User: How can a small protein grip a surface where a few leucines lie among glutamates, arginines and asparagines? Covering polar groups costs them their water, so a binder must offer something in exchange. The target is an integron-associated effector binding protein domain-containing protein from Bacillales, possibly a single domain of it.

Target sequence: MEFKQIKKNFKVVGMKNSGVFADYGNEVPKFAQQFLRRANEIKNSSETEIALYEQKRNDNHLEGQYYVGLIVNGTLNEVPTGMEYIETTQDYVNMRGKISDIGKLHNELLKWADEQGFQRDLESYIVETYHQNENNEEEVEIYLPILL

Starting 71-residue minibinder: RSLAERLRAIIEAFKNNKKSERRLILSFARLMNESGAKTDEEFLEALREELDEDEFDEIRSIYEEVIAFFN

Backbone model:
């Protein structure tokens, strides 16, 4: 496993949703499927799926916002109805691994960030990007925003 | 490369299990967008000149089957 600190810019066109954090495991994949049927409407898109997640900040924060979308290769002057253009530039800690291990990857990245003394930015979105490796296996890159 | 040549490569990768249904949809969407086509119908009609009837029918059938999978 390889952990990194990186400053990264993401340009995204996607669909916004909200819901109870506990339901994301069932709801986010359904919403991503709805989005994929409309992927052809997005000008200048890459083939890289991306999700942005509001972080749970305390025990009483039960519902959050998220986006599912595609990375785009430039600023768009218009987006399809029901979609939004989102651009972020932040410092992150990140790692990549098999999507089947995503919960473990999150835990390992959090542990590493804490061990390195990084301060997390809980007010910013967690970013996940989705990839296929050389062996046609599905992988995820996880980006946790940090301060500084 | 022409649109048909790029599409054939994508379909070949899909048939050889080097591209999943999800990746096929994304690749198809990108090609449609780059071609300037606004609908699936416009895109497929633009390809007709480079595809024979059997090849065109096969590609359309694969695409429709994959789209149905995501319903």
């Amino acid at each position: 496993m390889e952990f990194k600190q990186i400053k990264k810019n993401f340009k995204v066109v996607g669909m916004k949703n909200s819901g109870v954090f506990a339901d994301y495991g069932n709801e986010v994949p359904k919403f991503a499927q709805q989005f994929l049927r409309r992927a052809n409407e997005i000008k200048n898109s890459s083939e890289t799926e991306i999700a942005l997640y509001e972080q749970k900040r305390n025990d009483n924060h039960l519902e959050g916002q998220y986006y599912v979308g595609l990375i785009v290769n430039g600023t768009l002057n218009e987006v399809p109805t029901g979609m939004e253009y989102i651009e972020t530039t932040q410092d992150y800690v990140n790692m990549r691994g098999k999507i089947s291990d995503i919960g473990k990857l999150h835990n390992e990245l959090l542990k590493w960030a804490d061990e390195q003394g990084f301060q997390r930015d809980l007010e910013s979105y967690i970013v996940e990007t989705y990839h296929q490796n050389e062996n046609n296996e599905e992988e995820v890159e996880i980006y946790l925003p940090i301060l500084l | 490369r022409s649109l048909a040549e790029r599409l054939r490569a994508i379909i070949e990768a899909f048939k050889n299990n080097k591209k999943s249904e999800r990746r096929l949809i994304l690749s198809f969407a990108r090609l449609m967008n780059e071609s300037g086509a606004k609908t699936d119908e416009e895109f497929l009609e633009a390809l007709r000149e480079e595809l024979d009837e059997d090849e065109f029918d096969e590609i359309r059938s694969i695409y429709e089957e994959v789209i149905a999978f995501f319903n």

Advisor: The binder meets this surface mainly through its second helix, helped by the preceding loop and its C-terminal end. All structures and binding effects here are computational judgments from a modelled interface, not measurements.

User: The first mutant has histidine in place of Arg23 and proline in place of both Ile25 and Asp40. Arg23 pairs with target Glu138 and lies against His131 and Gln132; the other two graze target Leu36 and Asn40, respectively. Is this neutral for binding?

Advisor: No, it is predicted to be very detrimental, so the starting design remains the parent. No reliable pose emerges. Prolines may disturb the second and third helices, and histidine probably cannot reach the glutamate.

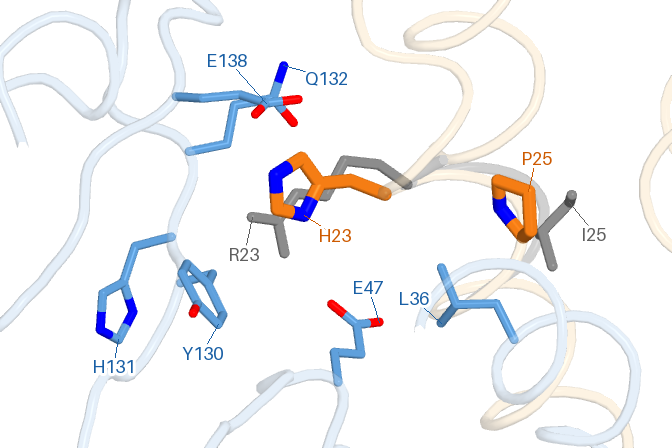
Histidine in place of Arg23 and proline in place of Ile25 near target Leu36 and Glu138, with old side chains gray, new ones orange and target residues blue. Only one of the repeated predictions is pictured each time, with dashes for its possible hydrogen bonds; a bond that most other predictions lack is treated as absent in the text.

User: Met32, in the binder's second helix, rests against target Asn40. What does histidine in its place do to the strength of the complex?

Advisor: It greatly strengthens the modelled complex, and this mutant becomes the parent. His32 still touches Asn40. Binder Arg30 gains a hydrogen bond to the target backbone at Ser45, and binder Asn33 switches its bond from Ile42 to Asn40, although some peripheral contacts disappear. A compact polar ring may suit Asn40's amide better than methionine does.

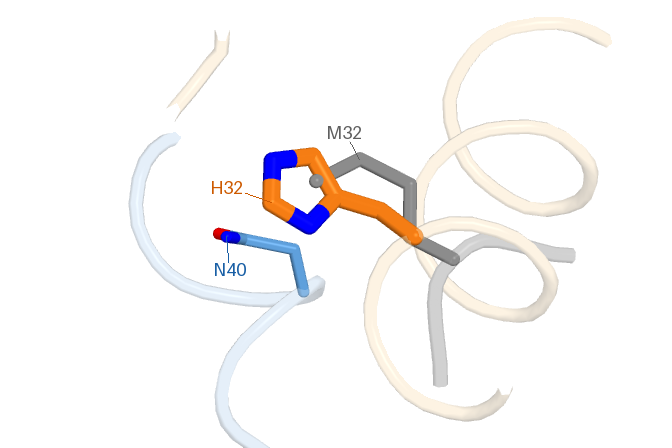
Histidine in place of Met32, beside target Asn40.

User: Besides bonding to target Ser45, Arg30 forms a salt bridge with Glu47. Phenylalanine in place of Arg30: keep or toss?

Advisor: Toss; predicted binding worsens sharply. The ring lies against target Ser46 and Glu47 without either polar bond, and binder Leu26 loses touch with target Glu47 and Leu70. A rigid aromatic may fit this loop poorly and displace its neighbor.

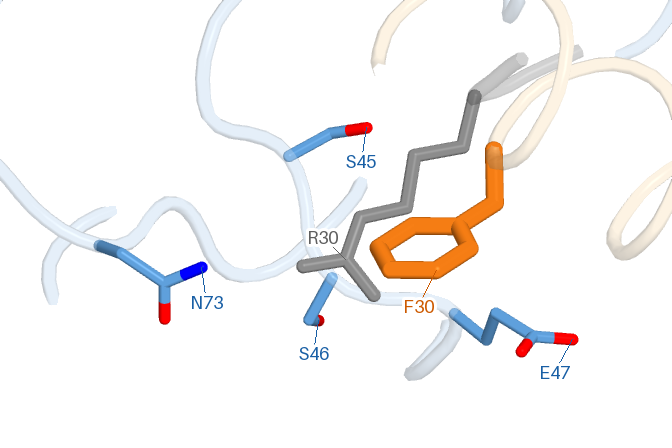
Phenylalanine in place of Arg30, near target Ser45, Ser46 and Glu47.

User: Would aspartate in place of Lys18, glutamine in place of Ala29 and threonine in place of Asn33 be a gain or a loss? Lys18's backbone bonds to target Gln132, Ala29 nestles against Ala39 and Asn40, and Asn33 bonds to Asn40's backbone.

Advisor: A large predicted loss, with no dependable pose, so the parent stays. Glutamine may crowd the alanine's space and threonine may miss the backbone bond, but their effects cannot be separated from aspartate's.

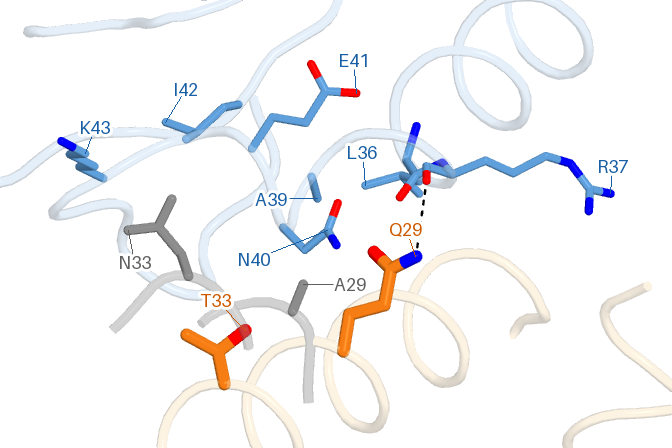
Glutamine in place of Ala29 and threonine in place of Asn33, near target Ala39, Asn40 and Lys43.

User: Binder Arg22 pairs with target Glu49 and touches Leu36, while binder Leu26 sits among Leu36, Glu47, Glu49 and Leu70. Does isoleucine in place of Arg22, with phenylalanine in place of Leu26, disrupt association?

Advisor: Yes, severely in the prediction, and both are dropped. The binder's placement becomes uncertain, plausibly because a salt bridge goes while a closely surrounded side chain grows.

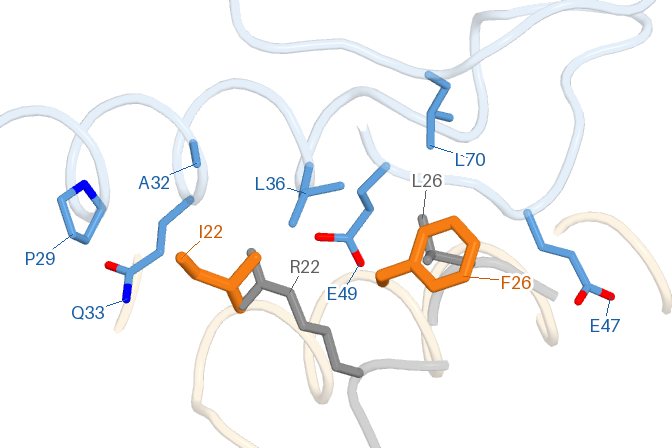
Isoleucine in place of Arg22 and phenylalanine in place of Leu26, near target Leu36, Glu49 and Leu70.

User: Is tryptophan in place of that same Leu26 neutral, together with threonine in place of Asn17, a loop residue that brushes target Asn136?

Advisor: No, the pair is computed to be highly detrimental and is discarded. There is no trustworthy pose to inspect, but the bulky indole may not fit between the target's leucines.

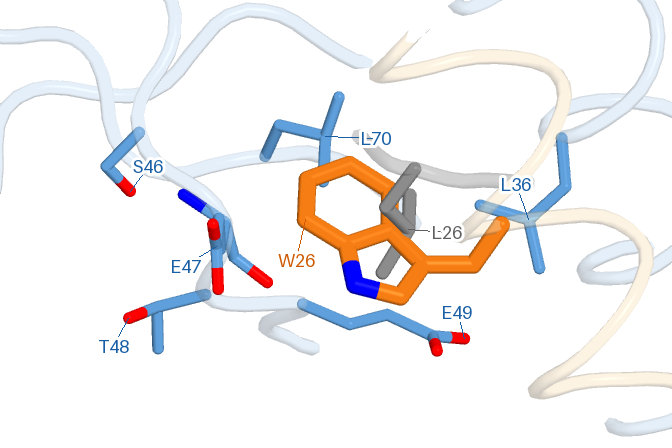
Tryptophan in place of Leu26, among target Leu36, Glu47, Glu49 and Leu70.

User: What happens to the complex with tyrosine in place of both Ser20 and His32, and glutamate in place of Asn71? Ser20's backbone bonds to target Gln132, His32 touches Asn40, and the terminal Asn71 skims Arg37.

Advisor: It is expected to weaken greatly, so the parent stands. No convincing arrangement appears. Either tyrosine could be too large for its position, though no contacts are available to establish a cause.

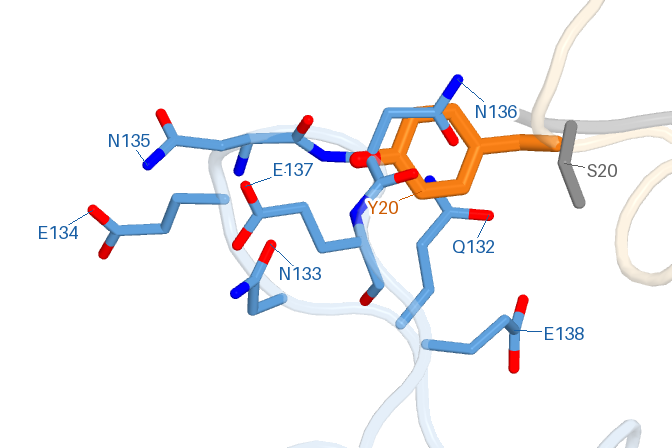
Tyrosine in place of Ser20, overlaid on the parent's pose near target Gln132 through Glu138.

User: Binder Ser27 hydrogen-bonds to target Glu47. Histidine in place of Ser27, with threonine in place of His32 and tyrosine in place of Asn71, beside target Asn40 and Arg37: keep or toss?

Advisor: Toss; computed binding is much worse, and the docking is unresolved. Losing serine's short hydrogen bond or histidine's fit against Asn40 could each contribute.

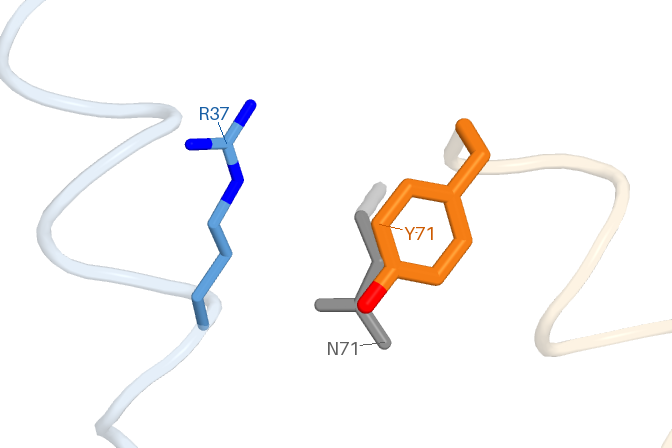
Tyrosine in place of Asn71, overlaid on the parent's pose beside target Arg37.

User: In this parent, Arg23 bonds to the target backbone at Glu47 and Tyr130, touches His131 and Gln132, and pairs with Glu138. Would methionine in its place be a gain or a loss?

Advisor: A predicted loss, so arginine stays. Methionine retains only the Gln132 contact. It can mimic arginine's nonpolar stem, which suggests that the charged, hydrogen-bonding tip is what matters.

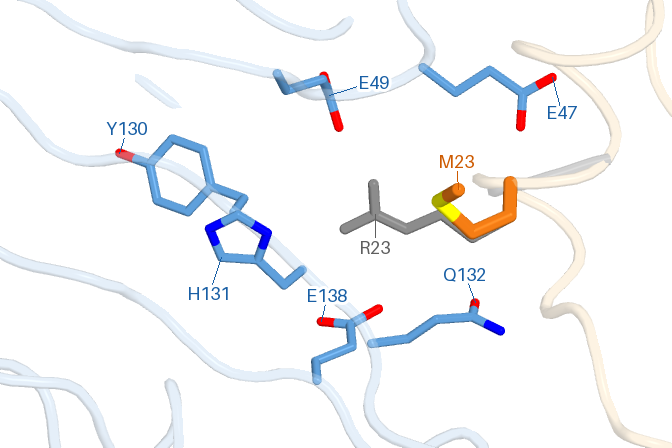
Methionine in place of Arg23, near target Glu47, Tyr130, Gln132 and Glu138.

User: Does association suffer with serine in place of Lys18, valine in place of Ala29 and glutamine in place of Asn71? Lys18 bonds to target Gln132, Ala29 meets Ala39 and Asn40, and Asn71 hardly reaches Arg37.

Advisor: Yes, modelled association is badly disrupted, and none is retained. No clear binding position emerges. Branched valine may crowd the target or favor the helix less, but it is only one of three suspects.

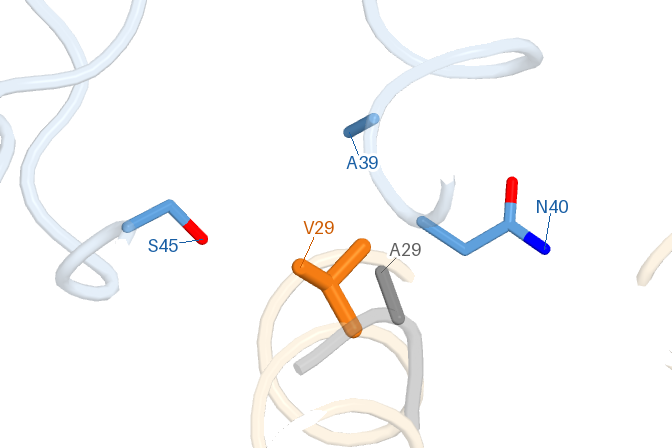
Valine in place of Ala29, near target Ala39, Asn40 and Ser45.

User: Neither Leu7, in the binder's first helix, nor Ile25, in its second, touches the target consistently. Is alanine in place of Leu7, with tyrosine in place of Ile25, neutral?

Advisor: No, it is predicted to be beneficial, and both pass into the new parent. Tyr25 lies against target Leu36 and hydrogen-bonds to the backbone of Leu36 and Arg37, while binder Arg22 leaves Leu36. Tyrosine's reach and hydroxyl offer a likely explanation, though a contribution from Ala7 cannot be excluded.

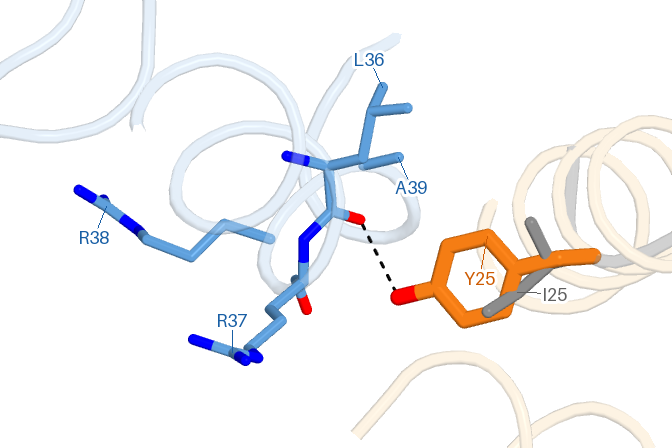
Tyrosine in place of Ile25, near target Leu36 and Arg37.

User: Binder Leu26 now touches target Glu47, Glu49 and Leu70, and Arg30 still bonds to Ser45. What do valine in place of Leu26 and tyrosine in place of Arg30 do to the complex?

Advisor: They weaken it greatly in the prediction, so the parent is unchanged. Val26 touches target Leu36 and Glu47 but misses Glu49 and Leu70; Tyr30 meets Ser45 without the hydrogen bond. Valine is probably too short, and an aromatic may again sit awkwardly against the loop.

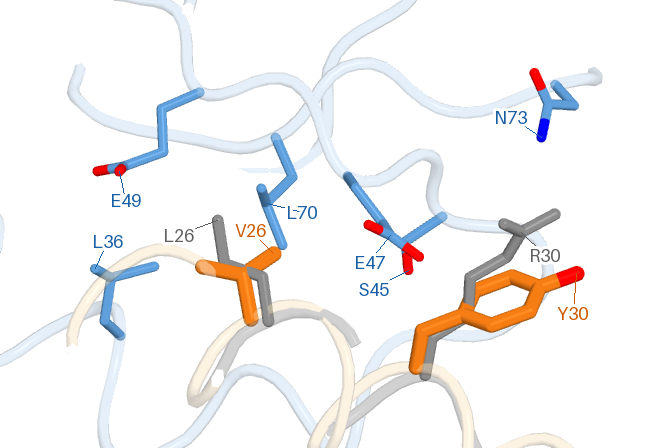
Valine in place of Leu26 and tyrosine in place of Arg30, near target Leu36, Ser45 and Leu70.

User: Ser20 now bonds to target Gln132 through both backbone and side chain, and His32 rests on Asn40. Tyrosine in place of each, with nothing else changed: keep or toss?

Advisor: Toss; expected binding falls steeply. Tyr32 still meets Asn40, but Tyr20 has no lasting contact, and binder Lys18 and Lys19 lose their respective links to target Gln132 and Glu47. That suggests a disturbed binder loop, without clearing Tyr32.

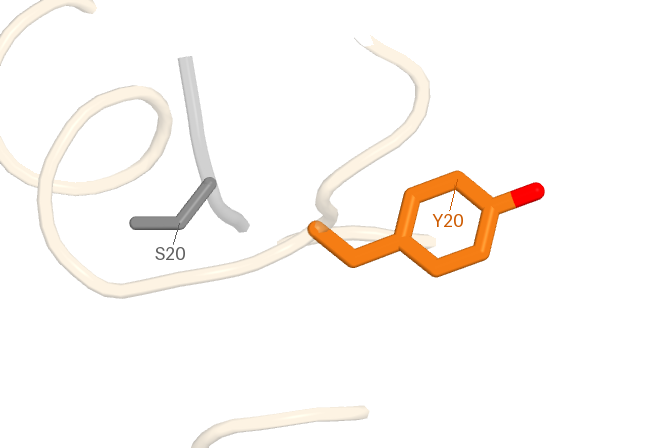
Tyrosine in place of Ser20, with the parent overlaid on the mutant's pose and no target residue near enough to draw.

User: Would methionine in place of Arg23, valine in place of Ala29 and tyrosine in place of Phe70 be a gain or a loss? Arg23 and Ala29 have their earlier partners around target Glu138 and Asn40; Phe70, in the fourth helix, contacts target Gln33 and Leu36.

Advisor: A large computed loss, and none carries forward. Met23 keeps only Gln132, Val29 still meets Ala39 and Asn40, and Tyr70 makes only glancing contact. Binder His32 also leaves Asn40. Removing Arg23 was unfavorable alone, and the other mutations may compound that.

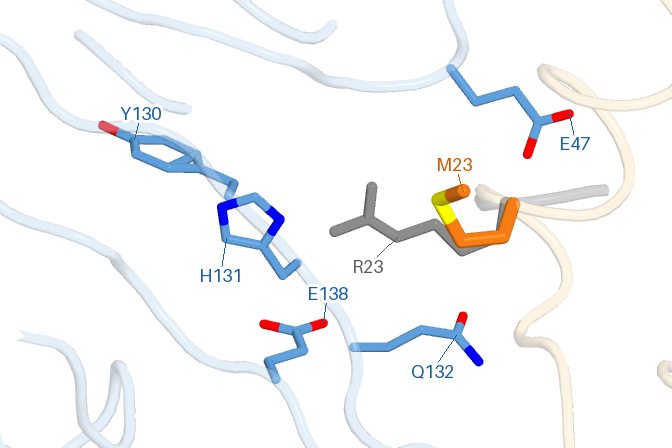
Methionine in place of Arg23, near target His131, Gln132 and Glu138.

User: Take glycine in place of Asn17, isoleucine in place of Arg30 and methionine in place of Phe70. Asn17's backbone bonds to target Asn136, Arg30 bonds to Ser45, and Phe70 contacts Gln33 and Leu36. Is association disrupted?

Advisor: No, predicted association is promoted, making this the parent. Gly17 preserves the backbone bond. Ile30 gives up the hydrogen bond but lies along target Ser45, Ser46 and Glu47. Met70 touches Leu36 while its backbone bonds to Gln33 and Arg37, and binder Arg22 regains Leu36. Compact isoleucine may follow the target loop better than aromatics do, but the credit belongs to the set.

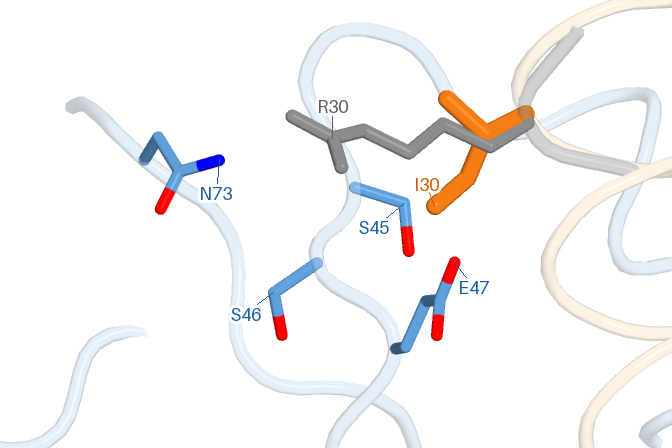
Isoleucine in place of Arg30, near target Ser45, Ser46 and Glu47.

User: Binder Asn71 only brushes target Gln33 and Arg37. Is glutamine in its place neutral?

Advisor: Yes, about neutral in the prediction, so asparagine stays. Gln71 bonds to Arg37 through its own backbone, which may be worth little at a mobile chain end.

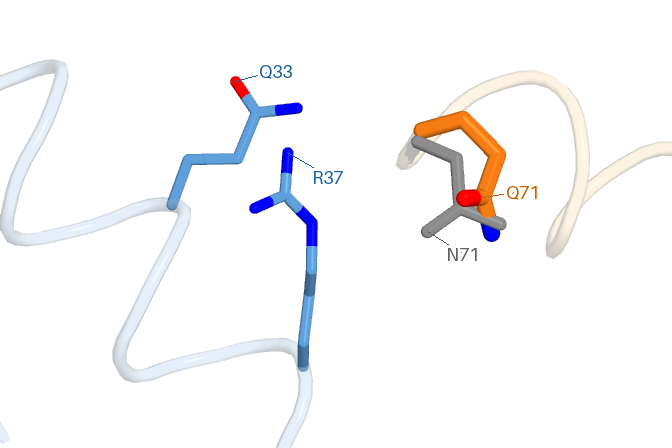
Glutamine in place of Asn71, near target Gln33 and Arg37.

User: Which design comes out best overall?

Advisor: The current parent, carrying Ala7, Gly17, Tyr25, Ile30, His32 and Met70. It has a confidently modelled interface and is predicted to bind far better than the starting design.

Its sequence: RSLAERARAIIEAFKNGKKSERRLYLSFAILHNESGAKTDEEFLEALREELDEDEFDEIRSIYEEVIAFMN

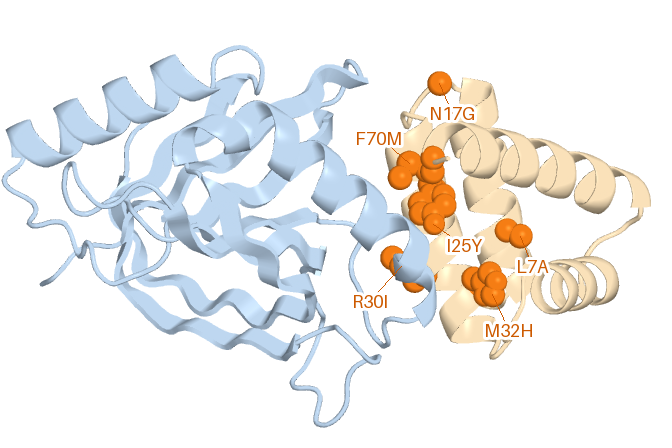
The whole final complex, with the target pale blue, the binder pale orange and side chains that differ from the start as orange spheres.

User: What does this target want from a binder?

Advisor: The predictions favor a helix with medium-sized nonpolar side chains flanked by polar anchors. Binder Leu26 reaches target Leu70, Ile30 follows the loop from Ser45 to Glu47, and little Ala29 fits against Ala39 and Asn40. Binder Arg22 and Arg23 pair with target Glu49 and Glu138, while Lys19 and Ser27 engage Glu47.

They also favor side chains that hydrogen-bond to the target's backbone, as Arg23, Tyr25 and Asn33 do, and a small polar ring, His32, beside target Asn40. At the edges, the binder's loop and Met70 add bonds through their own backbones. Single mutations support Arg23 and His32 most directly; the rest is inferred from contacts and combinations.

The predictions disfavor removing Arg23's charged tip or putting an aromatic at binder position 30. Less certainly, they argue against resizing Leu26, enlarging Ser20 or Ala29, and placing prolines in the helices.